The target is the Stress-response A/B barrel domain-containing protein.

Target sequence: MIRHILLIKFKDSSPASEINKLKGLFESMPEKVEGVQSVEWGINDSPEGKNKDYTHSVLMTFKDEVGRQNYLPHVEHDALKEVFRPLLEDIVVFDYTF

Starting nanobody, numbered sequentially along the chain: DVQLVESGGGLVQAGGSLRLSCAASGFTISDYYMYWGRQAPGKGREWVSGINPGSGTTAYASSVKGRFTISRDNAKNTLYLQMNNLKPEDTALYYCARIDSPDIFADTYWGQGTQVTVSS

In silico complex, binder last:
Amino acid sequence: MIRHILLIKFKDSSPASEINKLKGLFESMPEKVEGVQSVEWGINDSPEGKNKDYTHSVLMTFKDEVGRQNYLPHVEHDALKEVFRPLLEDIVVFDYTF
Amino acid sequence: DVQLVESGGGLVQAGGSLRLSCAASGFTISDYYMYWGRQAPGKGREWVSGINPGSGTTAYASSVKGRFTISRDNAKNTLYLQMNNLKPEDTALYYCARIDSPDIFADTYWGQGTQVTVSS
Repeated sequence: MIRHILLIKFKDSSPASEINKLKGLFESMPEKVEGVQSVEWGINDSPEGKNKDYTHSVLMTFKDEVGRQNYLPHVEHDALKEVFRPLLEDIVVFDYTF
Repeated sequence: DVQLVESGGGLVQAGGSLRLSCAASGFTISDYYMYWGRQAPGKGREWVSGINPGSGTTAYASSVKGRFTISRDNAKNTLYLQMNNLKPEDTALYYCARIDSPDIFADTYWGQGTQVTVSS
């Protein structure tokens, strides 16, 4: 399996309604894209203040390498990026196989 | 300047074979996720096969697995798609592409494509 982890810093100007739309798009990926096994959306609630202004997370799991390679160029992923890019100030992407 | 130039398409009978080439310039293909996609007239794009940077782990869409083979020649900076046992449903414009992983801001660079037509 492959873990695909996003830590997200949104622009201060990003509307909450658009962030919620993005959440829905991420959560819909297991149904729309073969090989996407699961998606988890998270909001930082750590009391330690070590999140460095990254406030949201996405934890996506691919079944295998076929799933990841299918997702990257997928039209549903392209549609998600169109919503995501205007909202995004910065992102950390971290993948690993397990 | 990033450029991708596909070649090797043509007309072939069902059951036949073709080898597509994608000559890349302006970057080193082994540093990027590279893939072949295809698009039939009036239809959406379909991912066919990809090859990861570095180690070159390959993957295939279920519709082509066992019939198509992706490869690259790093010395020639060229991506290949060997297509065997071709079927009429394989008829499409075939294009190679580069994805700038891992940055979600990164776009895909596309070639102009090469036409493959499979007659029954």

All structures and binding effects below are computed estimates that await experimental confirmation.

## Variant 1

All told, the Asn52Leu/Ser101Leu/Ala106Gly/Asp107Asn variant was predicted to bind more strongly than the starting design, and it became the running best. In CDR2, Leu52 gave up hydrogen bonds to target Glu65 and Gln69. In CDR3, Leu101 grazed target Leu72, Gly106 kept a backbone hydrogen bond to target Arg85, and Asn107 lost the salt bridge to that arginine. New hydrogen bonds may have compensated, joining binder Tyr33 to target Gln69 and binder Asp103 to target His77 and Arg85. No single swap could be credited.

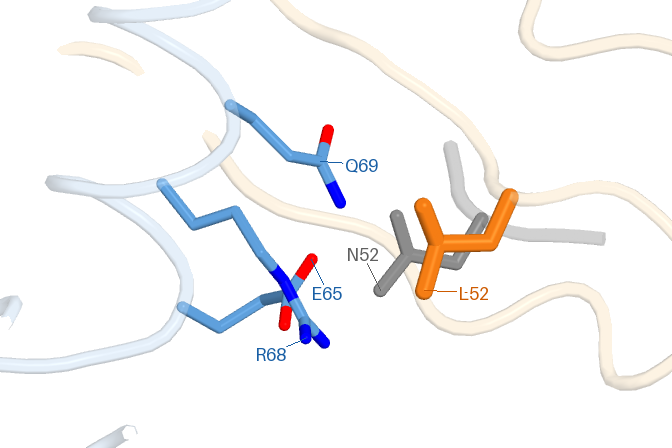
Asn52Leu, with the old side chain in gray, the new one in orange, and target Glu65, Arg68 and Gln69 in blue. Each close-up shows one of several predicted models, with close polar atoms joined by dashes; the description keeps to bonds found in a majority of the models.

## Variant 2

Introducing Thr57Ala/Gly106Pro sharply lowered predicted binding, and no reliable complex emerged. Thr57 in CDR2 had rested against target Glu65 and made a backbone hydrogen bond to target Gln69. Proline restricts the backbone and lacks an amide hydrogen, so it may have disrupted the bond from binder position 106 to target Arg85, though neither swap was tested alone.

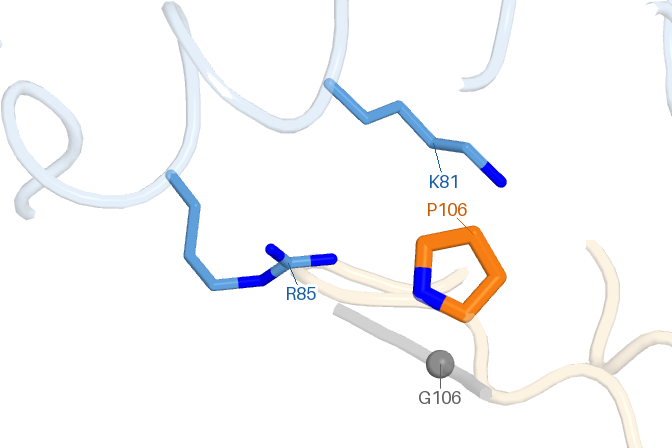
Gly106Pro beside target Lys81 and Arg85.

## Variant 3

With Asp103Leu/Ile104Trp in CDR3, computed binding came out about equal to the running best, which was retained. Tryptophan reached further into the target's hydrophobic surface, adding Leu6, Phe26, Leu80 and Ile91, while Leu103 lost hydrogen bonds to target His77 and Lys81. Gain and loss may have cancelled.

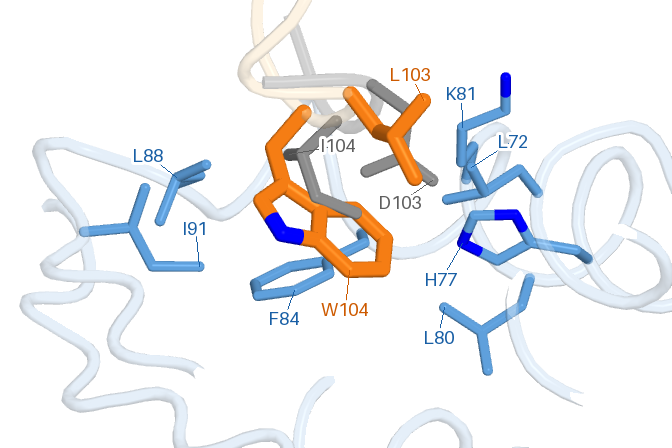
Asp103Leu/Ile104Trp among target residues including His77, Lys81, Phe84 and Ile91.

## Variant 4

Once Tyr35Asp was made in CDR1, the modelled interaction was severely undermined, leaving no trustworthy placement of the binder. The tyrosine had lain against target Pro73. A short, charged aspartate was probably a poor partner for that nonpolar ring, since burying an unpaired charge is costly.

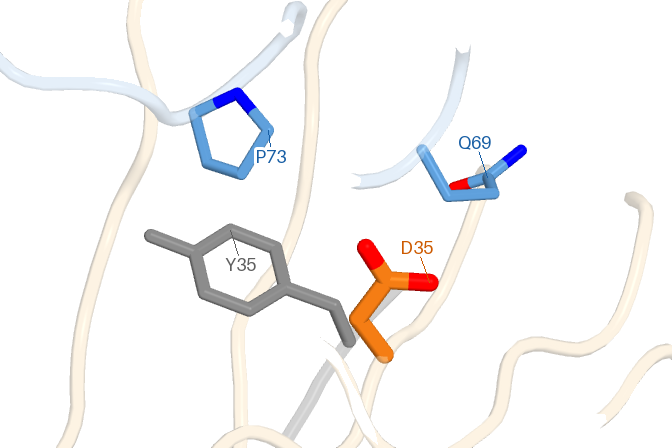
Tyr35Asp near target Gln69 and Pro73.

## Variant 5

Tyr35Arg/Thr57Ser/Pro102Asp/Asp103Phe was expected to weaken binding greatly, and the binder could not be placed with confidence. Arg35 again put a charge where tyrosine had met target Pro73, and Phe103 could not reproduce aspartate's side-chain hydrogen bond to target His77. Either was a plausible cause, but four simultaneous swaps left the question open.

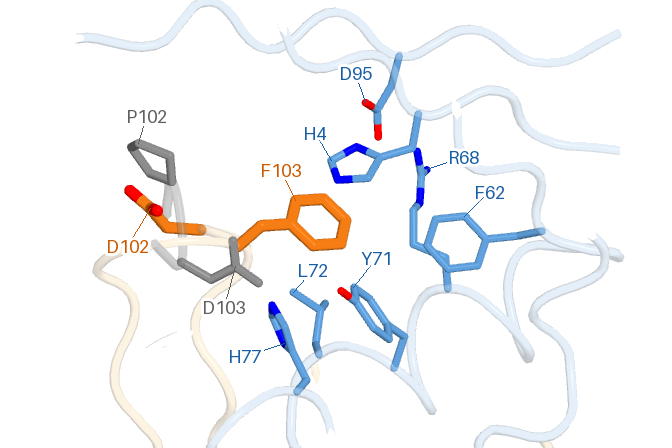
Pro102Asp/Asp103Phe with target residues including Arg68, Tyr71, Leu72 and His77.

## Variant 6

All told, the Thr57His/Ile104Trp variant bound more weakly in the prediction. Trp104 again spread over the hydrophobic patch around target Phe84. His57 stayed against target Glu65 but lost the backbone hydrogen bond to target Gln69. The contacts did not establish which swap hurt, but broader packing was evidently no guarantee of improvement.

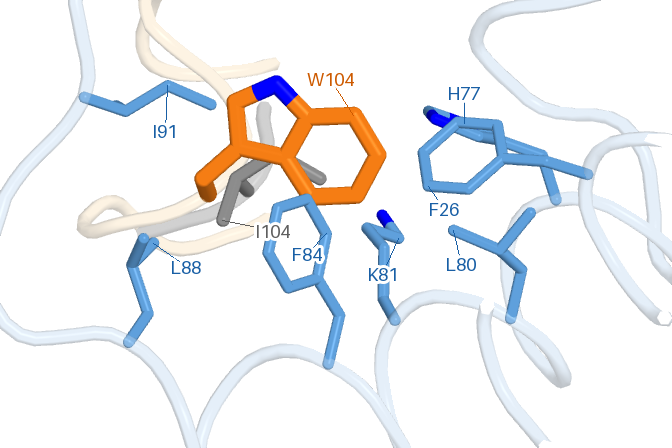
Ile104Trp with target residues including Phe26, Leu80, Phe84 and Ile91.

## Variant 7

Introducing Tyr35Ile/Ile99Tyr lowered predicted binding. Ile35 still touched target Pro73, and Tyr99 in CDR3 kept its packing while adding hydrogen bonds to the target's Leu72 backbone and Lys81. These contacts did not explain the decline.

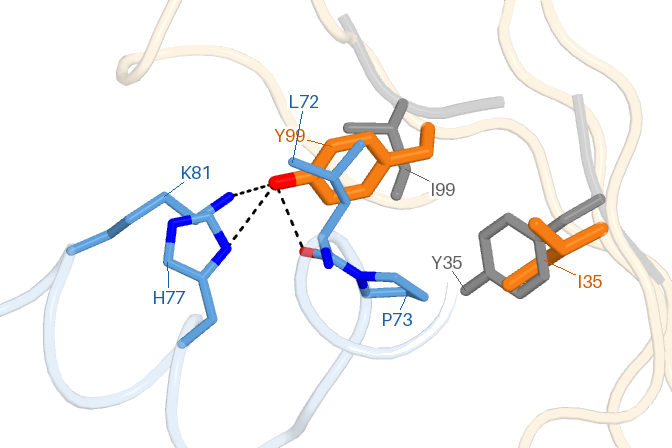
Tyr35Ile/Ile99Tyr beside target Leu72, Pro73, His77 and Lys81.

## Variant 8

With Ala59Val in CDR2, computed binding came out far weaker than for the running best, with no dependable bound structure. Alanine's methyl group had nestled against Glu65, Val66 and Gln69 on a target helix. The failure of so small an enlargement suggested that there was little spare room.

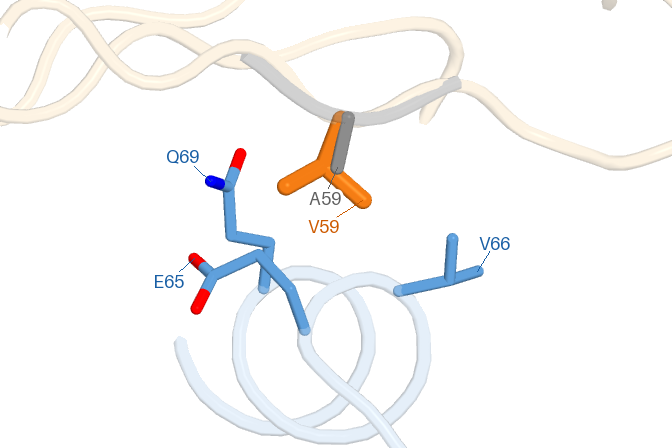
Ala59Val laid onto the earlier design's pose, with target Glu65, Val66 and Gln69.

## Variant 9

Once Thr57Ser/Pro102Ser was made, the predicted interaction was strengthened, and both swaps were carried forward. Ser57 only brushed target Gln69, while position 102 in CDR3 had no stable target contact before or after. Nearby, binder Ile104 traded target Lys81 for Ile91, binder Phe105 gained target Lys81 and Phe84, and binder Asp103 lost hydrogen bonds to target His77 and Arg85. Removing proline may have let the loop resettle, although that swap was not isolated.

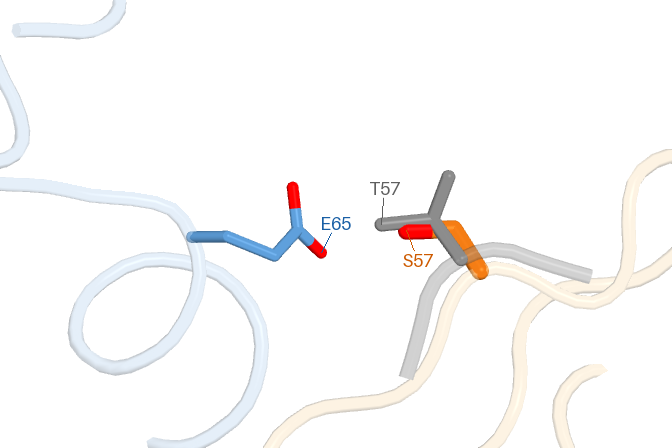
Thr57Ser next to target Glu65.

## Variant 10

Leu52Ile was expected to weaken binding drastically, and it yielded no convincing complex. In the running best, this CDR2 leucine leaned on target Gln69. Isoleucine is equally large but branches closer to the backbone, so shape was the likely problem.

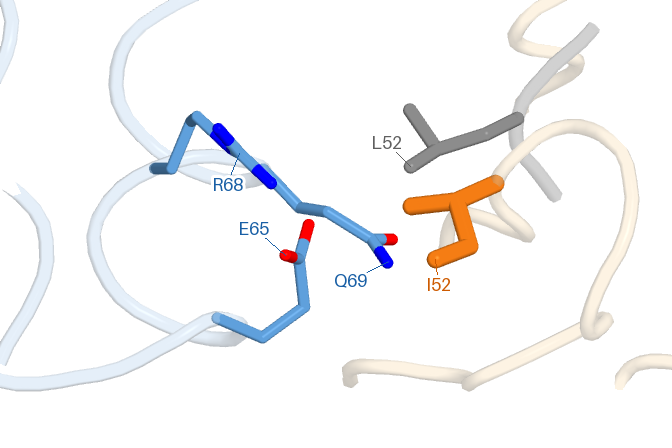
Leu52Ile near target Glu65, Arg68 and Gln69.

## Variant 11

All told, the Asn107Asp variant was computed to bind more strongly, and it became the running best. Asparagine had scarcely reached target Arg85, whereas the restored aspartate formed a salt bridge with it. Because the two side chains are similar in shape, charge probably supplied the gain. A successful group of swaps, as in the first variant, can thus include one worth undoing.

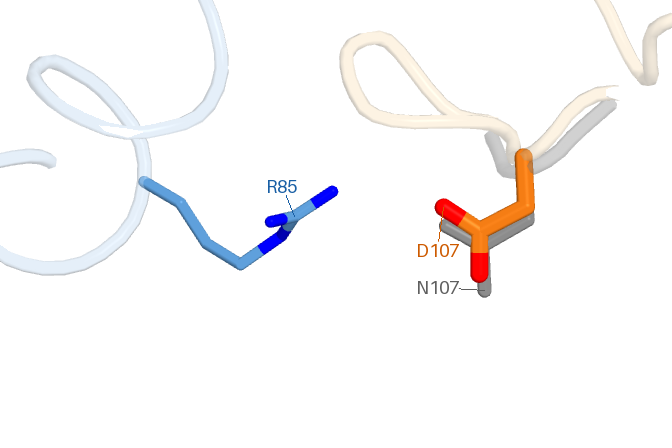
Asn107Asp with target Arg85.

## Variant 12

Introducing Thr108Ser in CDR3 raised predicted binding, and the swap was kept. Threonine had made no lasting target contact, and serine only skimmed target Pro73. The benefit may have been indirect: binder Asp107 gained a salt bridge to target Lys81, although it also came near the like charges of target Asp78 and Glu82.

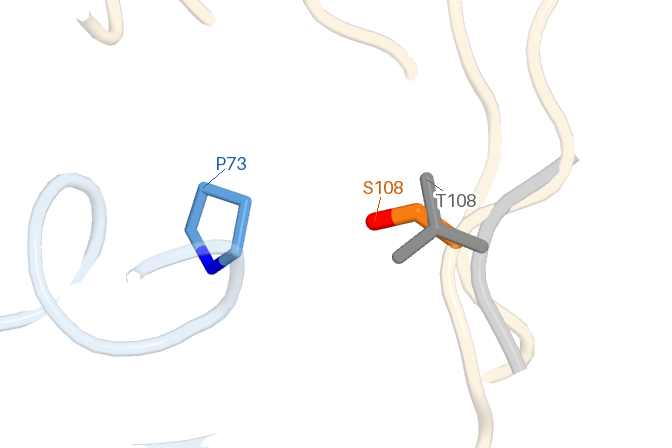
Thr108Ser near target Pro73.

## Variant 13

With Ser57Ile/Ile104Tyr, modelled binding came out stronger, giving a new running best. Ile57 recovered the packing on target Glu65 and the backbone hydrogen bond to target Gln69 that threonine had once made. Tyr104 extended its position's reach from target Ile91 to Leu6, Phe84 and Val93, a nonpolar patch of strand and helix residues well suited to an aromatic ring. Either swap, or both, could have helped.

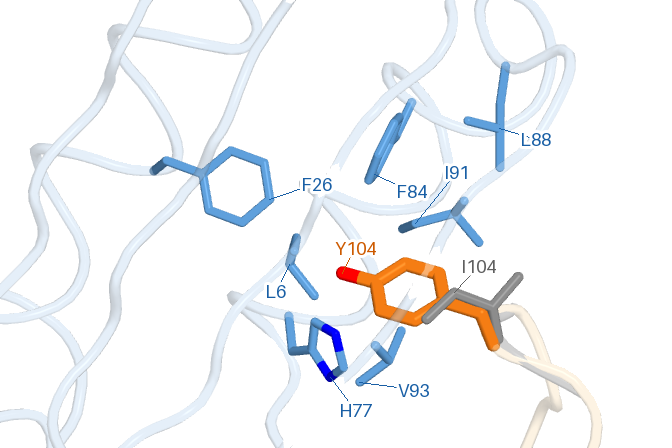
Ile104Tyr among target residues including Leu6, Phe84, Ile91 and Val93.

## Variant 14

Once Tyr33Ser/Ala59Leu/Tyr104Phe/Gly106Tyr was made, the computed interaction was badly undermined. Ser33 in CDR1 lost tyrosine's hydrogen bonds to target Gln69 and its packing on target Leu72. Phe104 touched only target Leu88 and Ile91, and Tyr106 exchanged a backbone hydrogen bond to target Lys81 for contact with target Leu72. Leu59 kept alanine's partners, but binder Ile57 lost its hold on the same helix, perhaps through crowding. The damage could not be assigned to one swap.

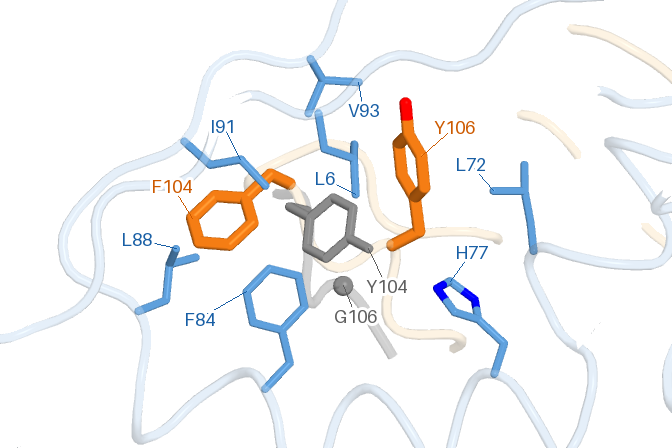
Tyr104Phe/Gly106Tyr with target residues including Leu72, Phe84, Leu88 and Ile91.

## Variant 15

Tyr35Phe/Gly106Arg was expected to weaken binding. Phe35 still met target Pro73, and Arg106 retained the backbone hydrogen bond to target Lys81, so the contacts offered no clear cause. The missing hydroxyl, reduced loop flexibility or added positive charge might each have mattered.

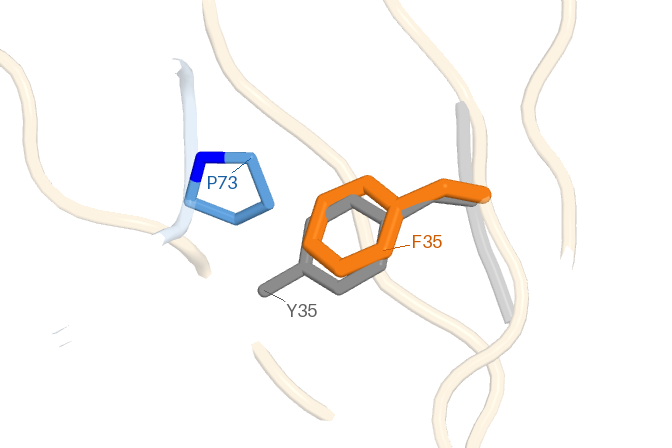
Tyr35Phe beside target Pro73.

## Variant 16

All told, the Tyr33Asn variant was predicted to bind far more weakly, with no credible bound arrangement. Tyrosine had hydrogen-bonded to both the backbone and side chain of target Gln69 while lying against target Leu72. Asparagine can also form hydrogen bonds, but it probably lacked the reach and ring surface for this double role.

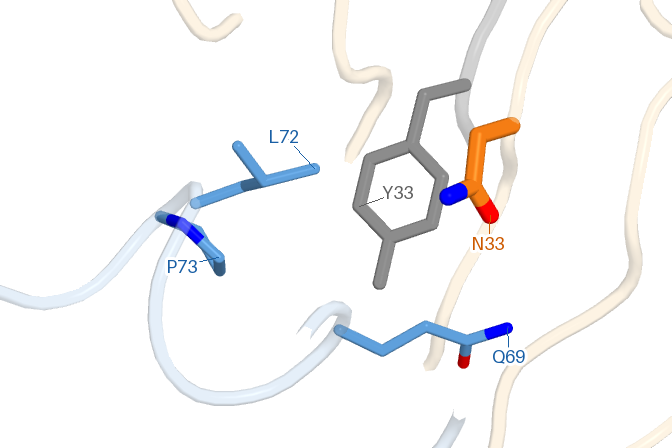
Tyr33Asn with target Gln69, Leu72 and Pro73.

## Variant 17

Introducing Gly106Lys lowered computed binding, so the running best stood. The backbone hydrogen bond to target Lys81 survived, but binder Asp107 lost its salt bridge to target Arg85. Lysine may have competed for the neighbouring aspartate or altered a loop shape that glycine allowed.

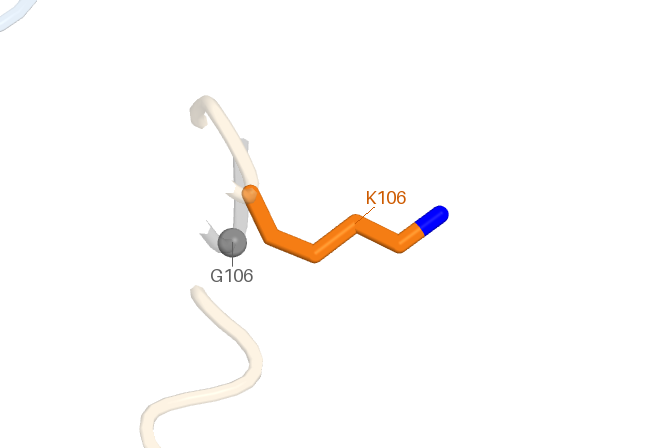
Gly106Lys, with no target residue close enough to be drawn.

## The overall best and what the predictions favored

Variant 13 was the overall best. It carried Asn52Leu/Thr57Ile/Ser101Leu/Pro102Ser/Ile104Tyr/Ala106Gly/Thr108Ser relative to the start and was predicted to bind far more strongly, through a confidently modelled interface.

Final sequence: DVQLVESGGGLVQAGGSLRLSCAASGFTISDYYMYWGRQAPGKGREWVSGILPGSGITAYASSVKGRFTISRDNAKNTLYLQMNNLKPEDTALYYCARIDLSDYFGDSYWGQGTQVTVSS

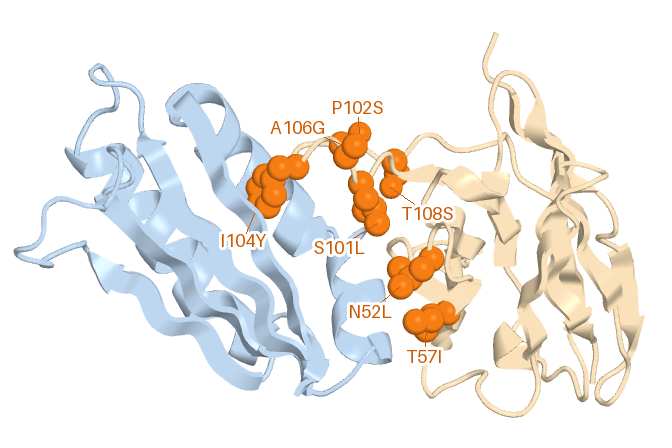
The whole final complex, with the target in pale blue, the binder in pale orange and side chains that differ from the start as orange spheres.

Along the target's stretch from Glu65 to Pro73, the predictions favored a close fit of shape. Binder Tyr33 supplied both a ring and hydrogen bonds to target Gln69, and binder Tyr35 covered target Pro73. CDR2 did best with leucine at 52, a small alanine at 59 and, less certainly, isoleucine at 57. The binder's Ile99, Leu101 and unvaried framework residue Trp47 completed this surface.

In CDR3, the predictions favored Tyr104 on the target's Leu6, Phe84, Ile91 and Val93, with binder Phe105 against the target's stretch from Lys81 to Leu88. They also favored a flexible glycine at 106, a negative charge at 107 facing target Lys81 and Arg85, and a small serine at 108.

The clearest things to avoid, each predicted to weaken binding as a single swap in the binder, were a short polar residue at 33, an acidic one at 35, branching next to the backbone at 52, extra bulk at 59 and a long, positively charged side chain at 106.